The target was a GAF domain-containing protein from the Terrabacteria group.

Target sequence: MYEDFPRGATRAAHYSRFLELIRAYMDRDLPAIANLANFAALVAECFDDINWAGFYLFDGVKLTLGPFQGKPACTTITLDRGVCGRAATLQETVVVPDVRRFPGHIACDEASRSEIVVPLVVKGTLFGVLDVDSASLARFGEAERETLEAAAQVFIDIDPSL

Starting antibody Fv, with heavy (HC) and light (LC) chains each numbered sequentially: VH: QVQLQQSGPELVKPGASVKISCKASGYTDDYLVISWVKQRPGEGPEWIGRIELYDGRTSSTGKFKDKATLTADKSSNTAYIHLSSLTSEDSAVYFCARFELGPLGDYWGQGTTLTVSS VL: DIQMTQSPASLSASVGEAVTITCRLSENVYNFLAWYQQKQGKSPQLLVYRASNLAEGVPSRFSGSGSGTQFSLKINSLQPEDFGTYYCQHTFGKILTFGGGTKLEIK

The two are predicted to dock like this:
Amino acid sequence: MYEDFPRGATRAAHYSRFLELIRAYMDRDLPAIANLANFAALVAECFDDINWAGFYLFDGVKLTLGPFQGKPACTTITLDRGVCGRAATLQETVVVPDVRRFPGHIACDEASRSEIVVPLVVKGTLFGVLDVDSASLARFGEAERETLEAAAQVFIDIDPSL
Amino acid sequence: QVQLQQSGPELVKPGASVKISCKASGYTDDYLVISWVKQRPGEGPEWIGRIELYDGRTSSTGKFKDKATLTADKSSNTAYIHLSSLTSEDSAVYFCARFELGPLGDYWGQGTTLTVSS
Amino acid sequence: DIQMTQSPASLSASVGEAVTITCRLSENVYNFLAWYQQKQGKSPQLLVYRASNLAEGVPSRFSGSGSGTQFSLKINSLQPEDFGTYYCQHTFGKILTFGGGTKLEIK
Repeated sequence: MYEDFPRGATRAAHYSRFLELIRAYMDRDLPAIANLANFAALVAECFDDINWAGFYLFDGVKLTLGPFQGKPACTTITLDRGVCGRAATLQETVVVPDVRRFPGHIACDEASRSEIVVPLVVKGTLFGVLDVDSASLARFGEAERETLEAAAQVFIDIDPSL
Repeated sequence: QVQLQQSGPELVKPGASVKISCKASGYTDDYLVISWVKQRPGEGPEWIGRIELYDGRTSSTGKFKDKATLTADKSSNTAYIHLSSLTSEDSAVYFCARFELGPLGDYWGQGTTLTVSS
Repeated sequence: DIQMTQSPASLSASVGEAVTITCRLSENVYNFLAWYQQKQGKSPQLLVYRASNLAEGVPSRFSGSGSGTQFSLKINSLQPEDFGTYYCQHTFGKILTFGGGTKLEIK
């Protein structure tokens, strides 16, 4: 099922393959944590120039660190702080070209310079967020946003009892 | 310090369209979400929708889906609401606002009065 | 959409009295509820954010409480400048909603 990407492939080719792999790996018969662990691994494999990819899961009060790829990160995030908190409360994707210019940014990794956060909403209820960081400015544009939102929707659609 | 400055009052005929602007100034970050709120005389405020100025993404209520289009010009930090097919029911004060979830504050424009009259 | 019921719709009270305004919601918004005061001819002004925190410059006679689906704004010892209309607003999710308002008049 999993295969290495072709050498020299474009970002568009990587994102296309990523969506194929997400559809293949997201399994309604597996627990959410297993699916999210593979999801994070596929983001890290298929997106160049990122330094962190992972999830924060909502417990009804705050976001707590879930499966991820990268360096150790903040363990908890309150909904009133950071890019993750903003995406969770708005229930919309937030794209930040320069985290140092984002009001209330939480610097979990000083190397991160840009960030995208995609909320995971299941039947109107916040489940958590997908968080992807890069050490480059403005790493995440419309192609990345659309790709990550589509992948998040594949996960959301597999299990009504998440 | 932070200011939202709206365009001036509009008097228009039924069936016309209008575009109201909201220019944000007095802040140092580039990530701004602007909401639009309608308020008819004697009624409460009604949230129309919001736009992220950085990437132009919008969210709005279904009631305003075919009435209002939200756009932005990131280079001038200006948000716009375009109202189409105007009727007398669209006569209201339209506010832009920045709603913050916490101590960062809450900022409102001065309001733009729209009068739809024959 | 989250349904909001604000009560009472109108209220008459004397200077020095205490009043309480309530807001009930059809769905849990945790503590993401704000209270606004609006004077005639002016934009709404934030009083309370995240259910219970006073905005900068708001007098301590105002207090907010509640969580989940039921919230209150209390004004102790009303002053002449407290007349106007009060609104609750939830700020959780894609769609924000204002309550129907409470008009506070002097007796």

All structures and binding effects described here were computed, and none was measured.

The first variant, LC Phe92Leu, looked like a large step backward in predicted binding. The phenylalanine had only grazed target Leu79, Thr89 and Gln91, yet with leucine the antibody could not be placed reliably. A broad aromatic ring may have shaped this loop in a way that its sparse contacts did not reveal.

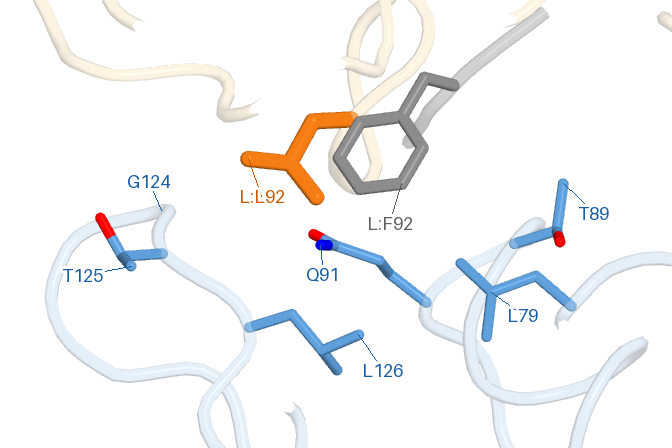
LC Phe92Leu near target Leu79, Thr89 and Gln91, with the old side chain gray, the new one orange and target residues blue. Only one of the repeated predictions is pictured each time, with dashes for its possible hydrogen bonds; the text goes by what most predictions agree on, which may be fewer bonds.

For HC Asp30Glu + HC Arg50Tyr + LC Tyr30Met, the prediction was far looser binding than the parent sequence, meaning the best design so far. HC Asp30 had formed a salt bridge with target Arg101, HC Arg50 had hydrogen-bonded to the backbone of target Leu90, and LC Tyr30 had rested against target Phe58 and Gly60. No dependable pose emerged, and any of the three edits could have been responsible.

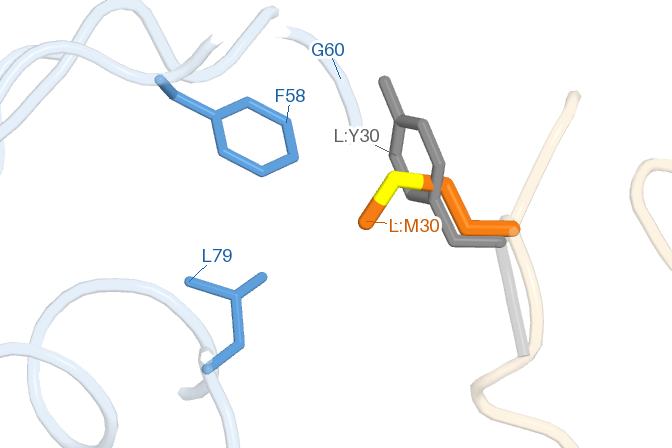
LC Tyr30Met, overlaid on the parent pose, with target Phe58, Gly60 and Leu79.

The LC Phe32Arg variant was expected to bind much more weakly than the parent sequence. The ring had lain against target Leu79 and Thr89, whereas arginine gave no convincing complex. A flexible, charged side chain probably suited this largely nonpolar patch poorly.

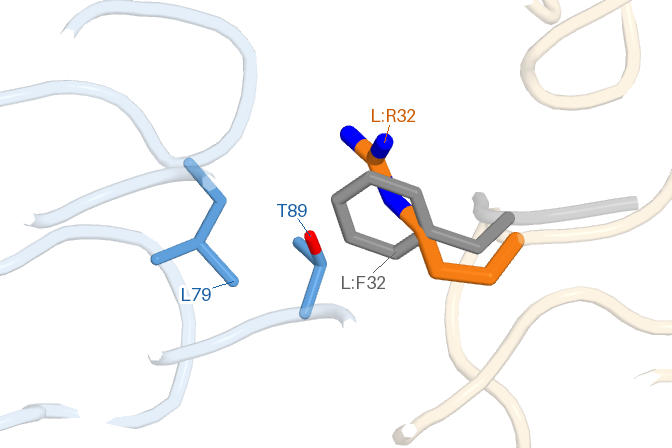
LC Phe32Arg, overlaid on the parent pose, with target Leu79 and Thr89.

HC Asp30Ser + LC Gly93Tyr looked like a major setback in the prediction, with no settled binding mode. Serine removed the charge that had paired with target Arg101. LC Gly93 had made a backbone-to-backbone hydrogen bond with target Thr89, a close approach that may have left no room for tyrosine.

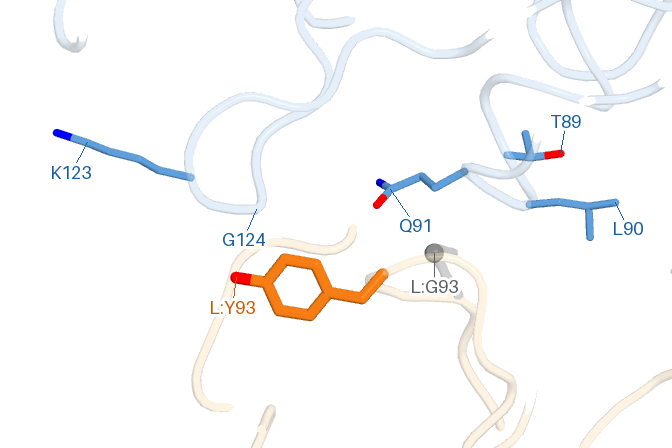
LC Gly93Tyr, overlaid on the parent pose, with target Thr89, Leu90 and Gln91.

With HC Arg57Met + HC Leu101Ile, modelled binding came out far looser. HC Arg57 had formed a salt bridge with target Glu149, despite lying near the positive target Arg145, and HC Leu101 had touched target Thr89. The new contacts could not be assigned, but losing the charge or moving the side-chain branch toward the backbone could each have hurt.

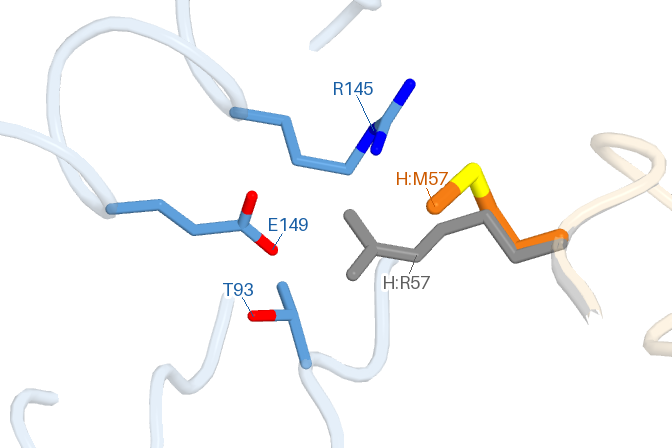
HC Arg57Met, overlaid on the parent pose, with target Arg145 and Glu149.

The HC Leu32Glu variant was predicted to bind more strongly and became the parent sequence. Neither residue made a persistent target contact, although HC Leu101 now reached target Leu90. The benefit was presumably indirect, and the contacts did not show how it arose.

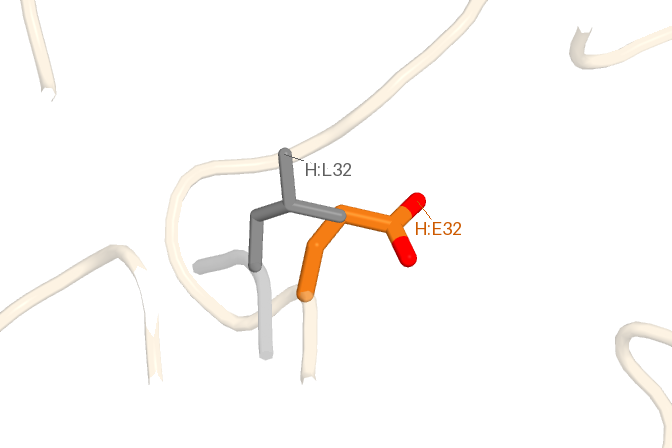
HC Leu32Glu, with no target residue close enough to draw.

HC Leu53Thr + LC Phe32Trp looked like a large improvement in computed binding, and both edits were carried forward. HC position 53 had no lasting target contact before or after. The tryptophan kept the contacts with target Leu79 and Thr89 and extended to Asp80, so its larger ring plausibly covered the patch better, though its effect was not isolated. Elsewhere, HC Tyr31 met target Arg101, while HC Val33 and HC Glu52 closed against target Leu90.

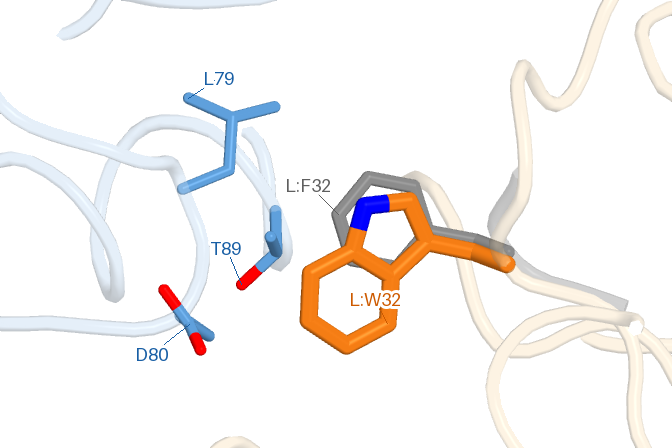
LC Phe32Trp with target Leu79, Asp80 and Thr89.

For HC Tyr54Phe + HC Leu101Phe + LC Trp32Phe, the computed outcome was much looser binding, without a trustworthy pose. The edits removed a hydroxyl from the ring beside target Pro97, enlarged a leucine that skimmed target Arg86, Thr89 and Leu90, and undid the tryptophan. Giving up its reach to target Asp80 was one plausible cost.

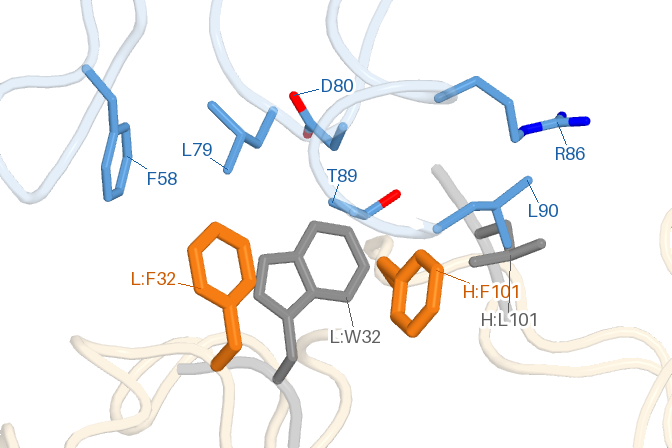
LC Trp32Phe + HC Leu101Phe with target Leu79, Asp80, Arg86, Thr89 and Leu90.

The HC Tyr54Phe + LC Phe92Leu variant was expected to show far weaker binding than the parent sequence. HC Tyr54 had contacted target Pro97, and LC Phe92 by now sat against target Leu79 and Thr89. The variant could not be positioned with confidence, echoing LC Phe92Leu alone and making that edit the likelier cause.

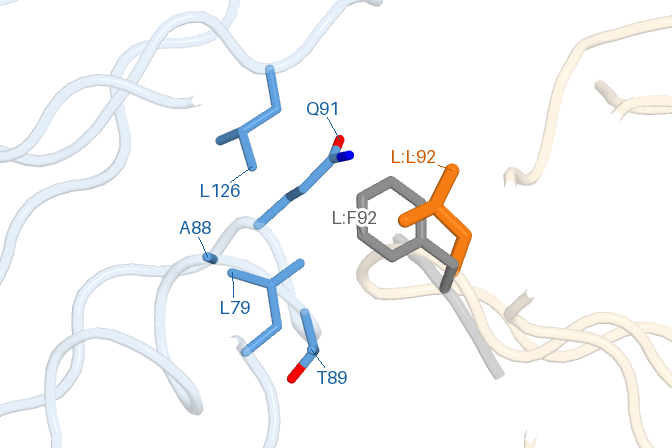
LC Phe92Leu, overlaid on the parent pose, with target Leu79 and Thr89.

HC Thr28Trp + HC Arg50Met + HC Arg57Asp looked like a steep drop in predicted affinity and gave no reliable complex. HC Thr28 had only brushed target Arg101. Methionine could not replace the hydrogen bond from HC Arg50 to the target Leu90 backbone. HC Arg57 had paired with target Glu92 and Glu149, which would probably repel an aspartate.

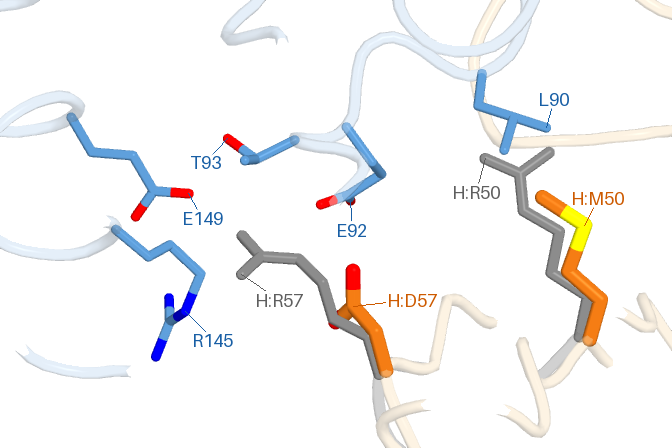
HC Arg57Asp + HC Arg50Met, overlaid on the parent pose, with target Leu90, Glu92, Arg145 and Glu149.

With HC Asp30Trp + HC Tyr54Phe + HC Leu101Phe, modelled binding was tighter, and this became the parent sequence. HC Trp30 traded the salt bridge to target Arg101 for packing against target Arg101 and Pro103, while HC Phe54 stayed on target Pro97. Where leucine had made only glancing contact, HC Phe101 lay across target Asp80, Arg81, Gly85 and Arg86, apparently filling the space better. HC Val33 gained target Arg86, and HC Tyr31 gained target Val94 but lost Val96, Pro97 and a hydrogen bond to the Asp98 backbone.

Both phenylalanine edits had earlier fared badly alongside LC Trp32Phe. Their value therefore seemed to depend on keeping LC Trp32, adding HC Trp30, or both.

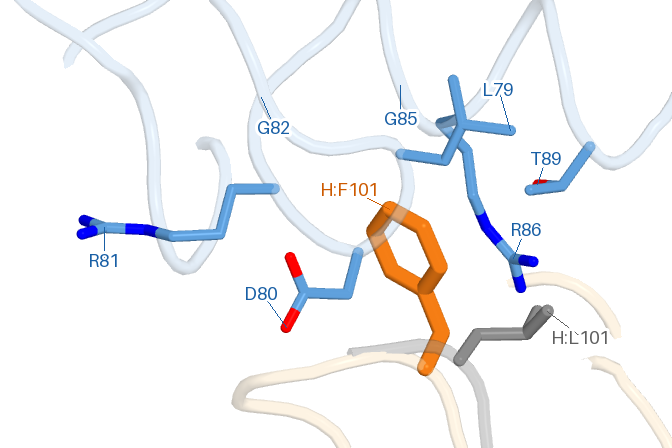
HC Leu101Phe with target Asp80, Arg81, Gly85 and Arg86.

The HC Arg57Tyr + LC Phe92Val variant was predicted to bind far more weakly, and its placement was uncertain. Tyrosine could not supply the salt bridges to target Glu92 and Glu149, and valine removed the ring touching target Thr89. Either loss could have accounted for the result.

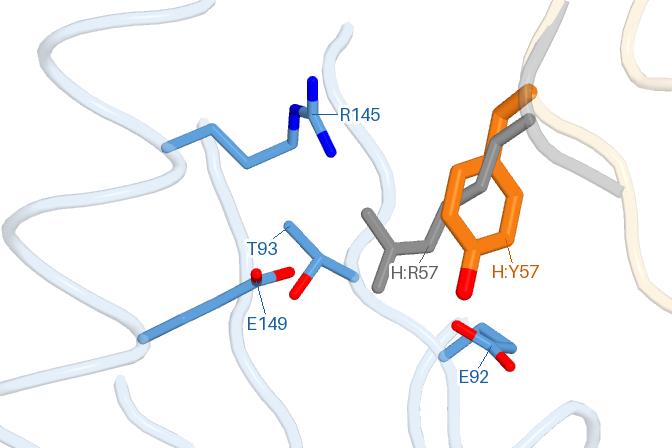
HC Arg57Tyr, overlaid on the parent pose, with target Glu92, Arg145 and Glu149.

LC Arg50Phe looked like a long step backward in modelled binding. The arginine had both leaned on target Asp80 and formed a salt bridge with it, while phenylalanine yielded no clear pose. Bulk alone was apparently no substitute for the complementary charge.

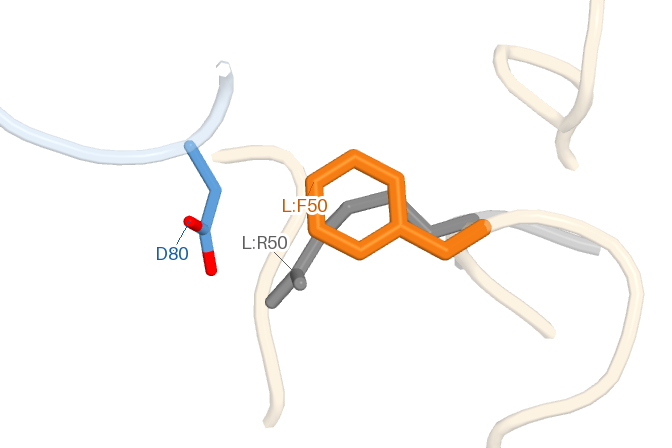
LC Arg50Phe, overlaid on the parent pose, with target Asp80.

For HC Glu52Gln, the prediction was tighter binding, and the edit joined the parent sequence. The glutamate had by then only marginal contact with target Leu90, Glu92, Thr93 and Val94. Glutamine settled against target Leu90 and hydrogen-bonded to the Thr93 backbone, although HC Pro103 lost contact with target Pro103. The neutral amide probably helped by supplying a hydrogen-bond donor and removing a negative charge near target Glu92.

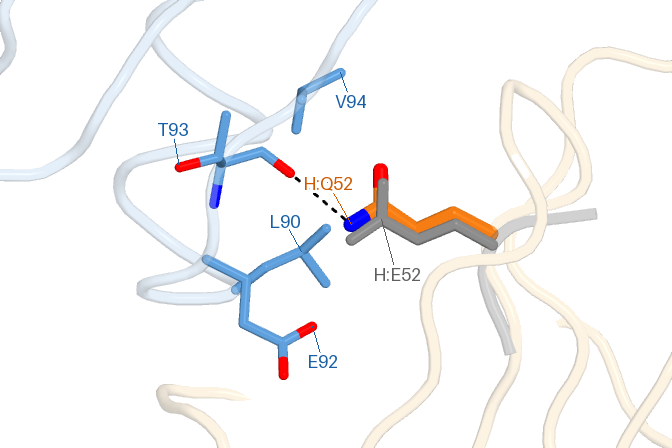
HC Glu52Gln with target Leu90, Glu92, Thr93 and Val94.

The HC Phe101Pro + HC Leu104Ser variant was expected to bind much more weakly. Proline kept only a faint contact with target Asp80, giving up Arg81, Gly85 and Arg86, and serine lost the leucine's contact with target Pro103. A new hydrogen bond from the HC Tyr31 backbone to target Arg86 seemingly could not offset the lost packing.

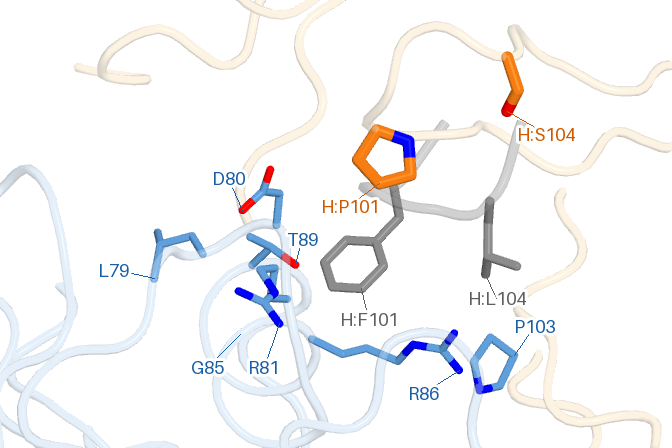
HC Phe101Pro + HC Leu104Ser with target Asp80, Arg81, Gly85, Arg86 and Pro103.

HC Tyr31Asp + HC Arg57Ser + LC Trp32Tyr looked like a severe loss of predicted affinity, with no well-defined complex. The edits removed a ring from target Pro103, took away the charge paired with target Glu149, and shrank the ring covering target Leu79, Asp80 and Thr89. Their separate costs could not be resolved.

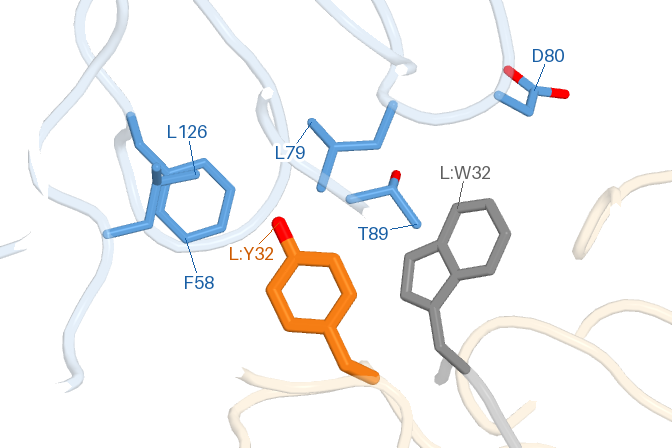
LC Trp32Tyr with target Leu79, Asp80 and Thr89.

With LC Tyr30Gly, computed binding was far looser than for the parent sequence. The tyrosine had covered target Phe58 and Gly60, and without it no credible pose was found. Glycine offered no side chain for that surface and may also have made the loop more flexible.

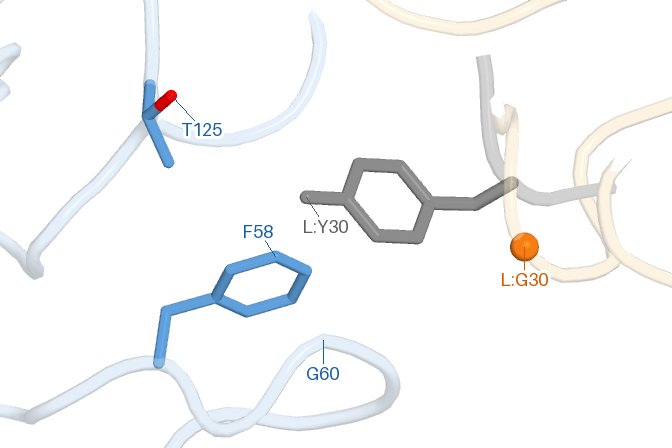
LC Tyr30Gly with target Phe58, Gly60 and Thr125.

The best design overall carried HC Asp30Trp + HC Leu32Glu + HC Glu52Gln + HC Leu53Thr + HC Tyr54Phe + HC Leu101Phe + LC Phe32Trp. It was predicted to bind far better than the starting antibody, and its interface was modelled with confidence.

Final sequence: VH: QVQLQQSGPELVKPGASVKISCKASGYTDWYEVISWVKQRPGEGPEWIGRIQTFDGRTSSTGKFKDKATLTADKSSNTAYIHLSSLTSEDSAVYFCARFEFGPLGDYWGQGTTLTVSS VL: DIQMTQSPASLSASVGEAVTITCRLSENVYNWLAWYQQKQGKSPQLLVYRASNLAEGVPSRFSGSGSGTQFSLKINSLQPEDFGTYYCQHTFGKILTFGGGTKLEIK

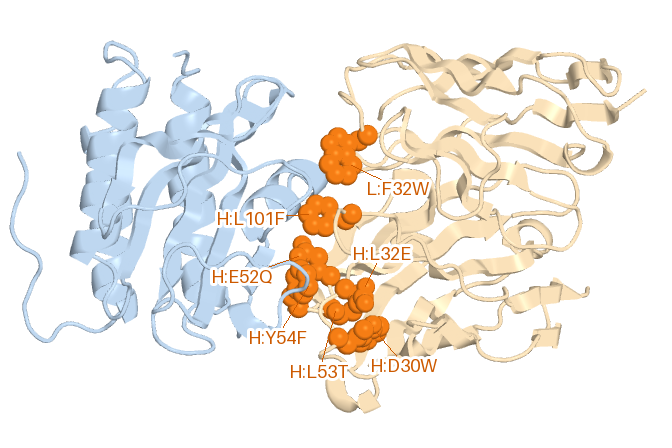
The whole final complex, with the target pale blue, the binder pale orange and side chains that differ from the start as orange spheres.

Taken together, the predictions favored aromatic side chains over the target's packing surfaces: LC Tyr30 on target Phe58 and Gly60, LC Trp32 on target Leu79, Asp80 and Thr89, LC Phe92 on target Thr89, and HC Phe101 on target Asp80, Arg81, Gly85 and Arg86. HC Tyr31 and HC Leu104 added packing on target Pro103. The case for HC Trp30 and HC Phe54 was weaker, since neither was tested alone or kept a steady contact in the final complex.

They also favored positive charges facing the target's acids, with LC Arg50 at target Asp80, HC Arg50 at target Glu92 and HC Arg57 at target Glu149, although only LC Arg50 was edited alone. The target backbone at Thr89, Leu90 and Thr93 was met by hydrogen bonds from the main chain of LC Gly93 and LC Lys94 and the side chains of HC Arg50 and a neutral HC Gln52. The predictions argued against shrinking the contacting rings, putting arginine at LC position 32 or removing the paired arginines, and, less certainly, against adding bulk at LC Gly93.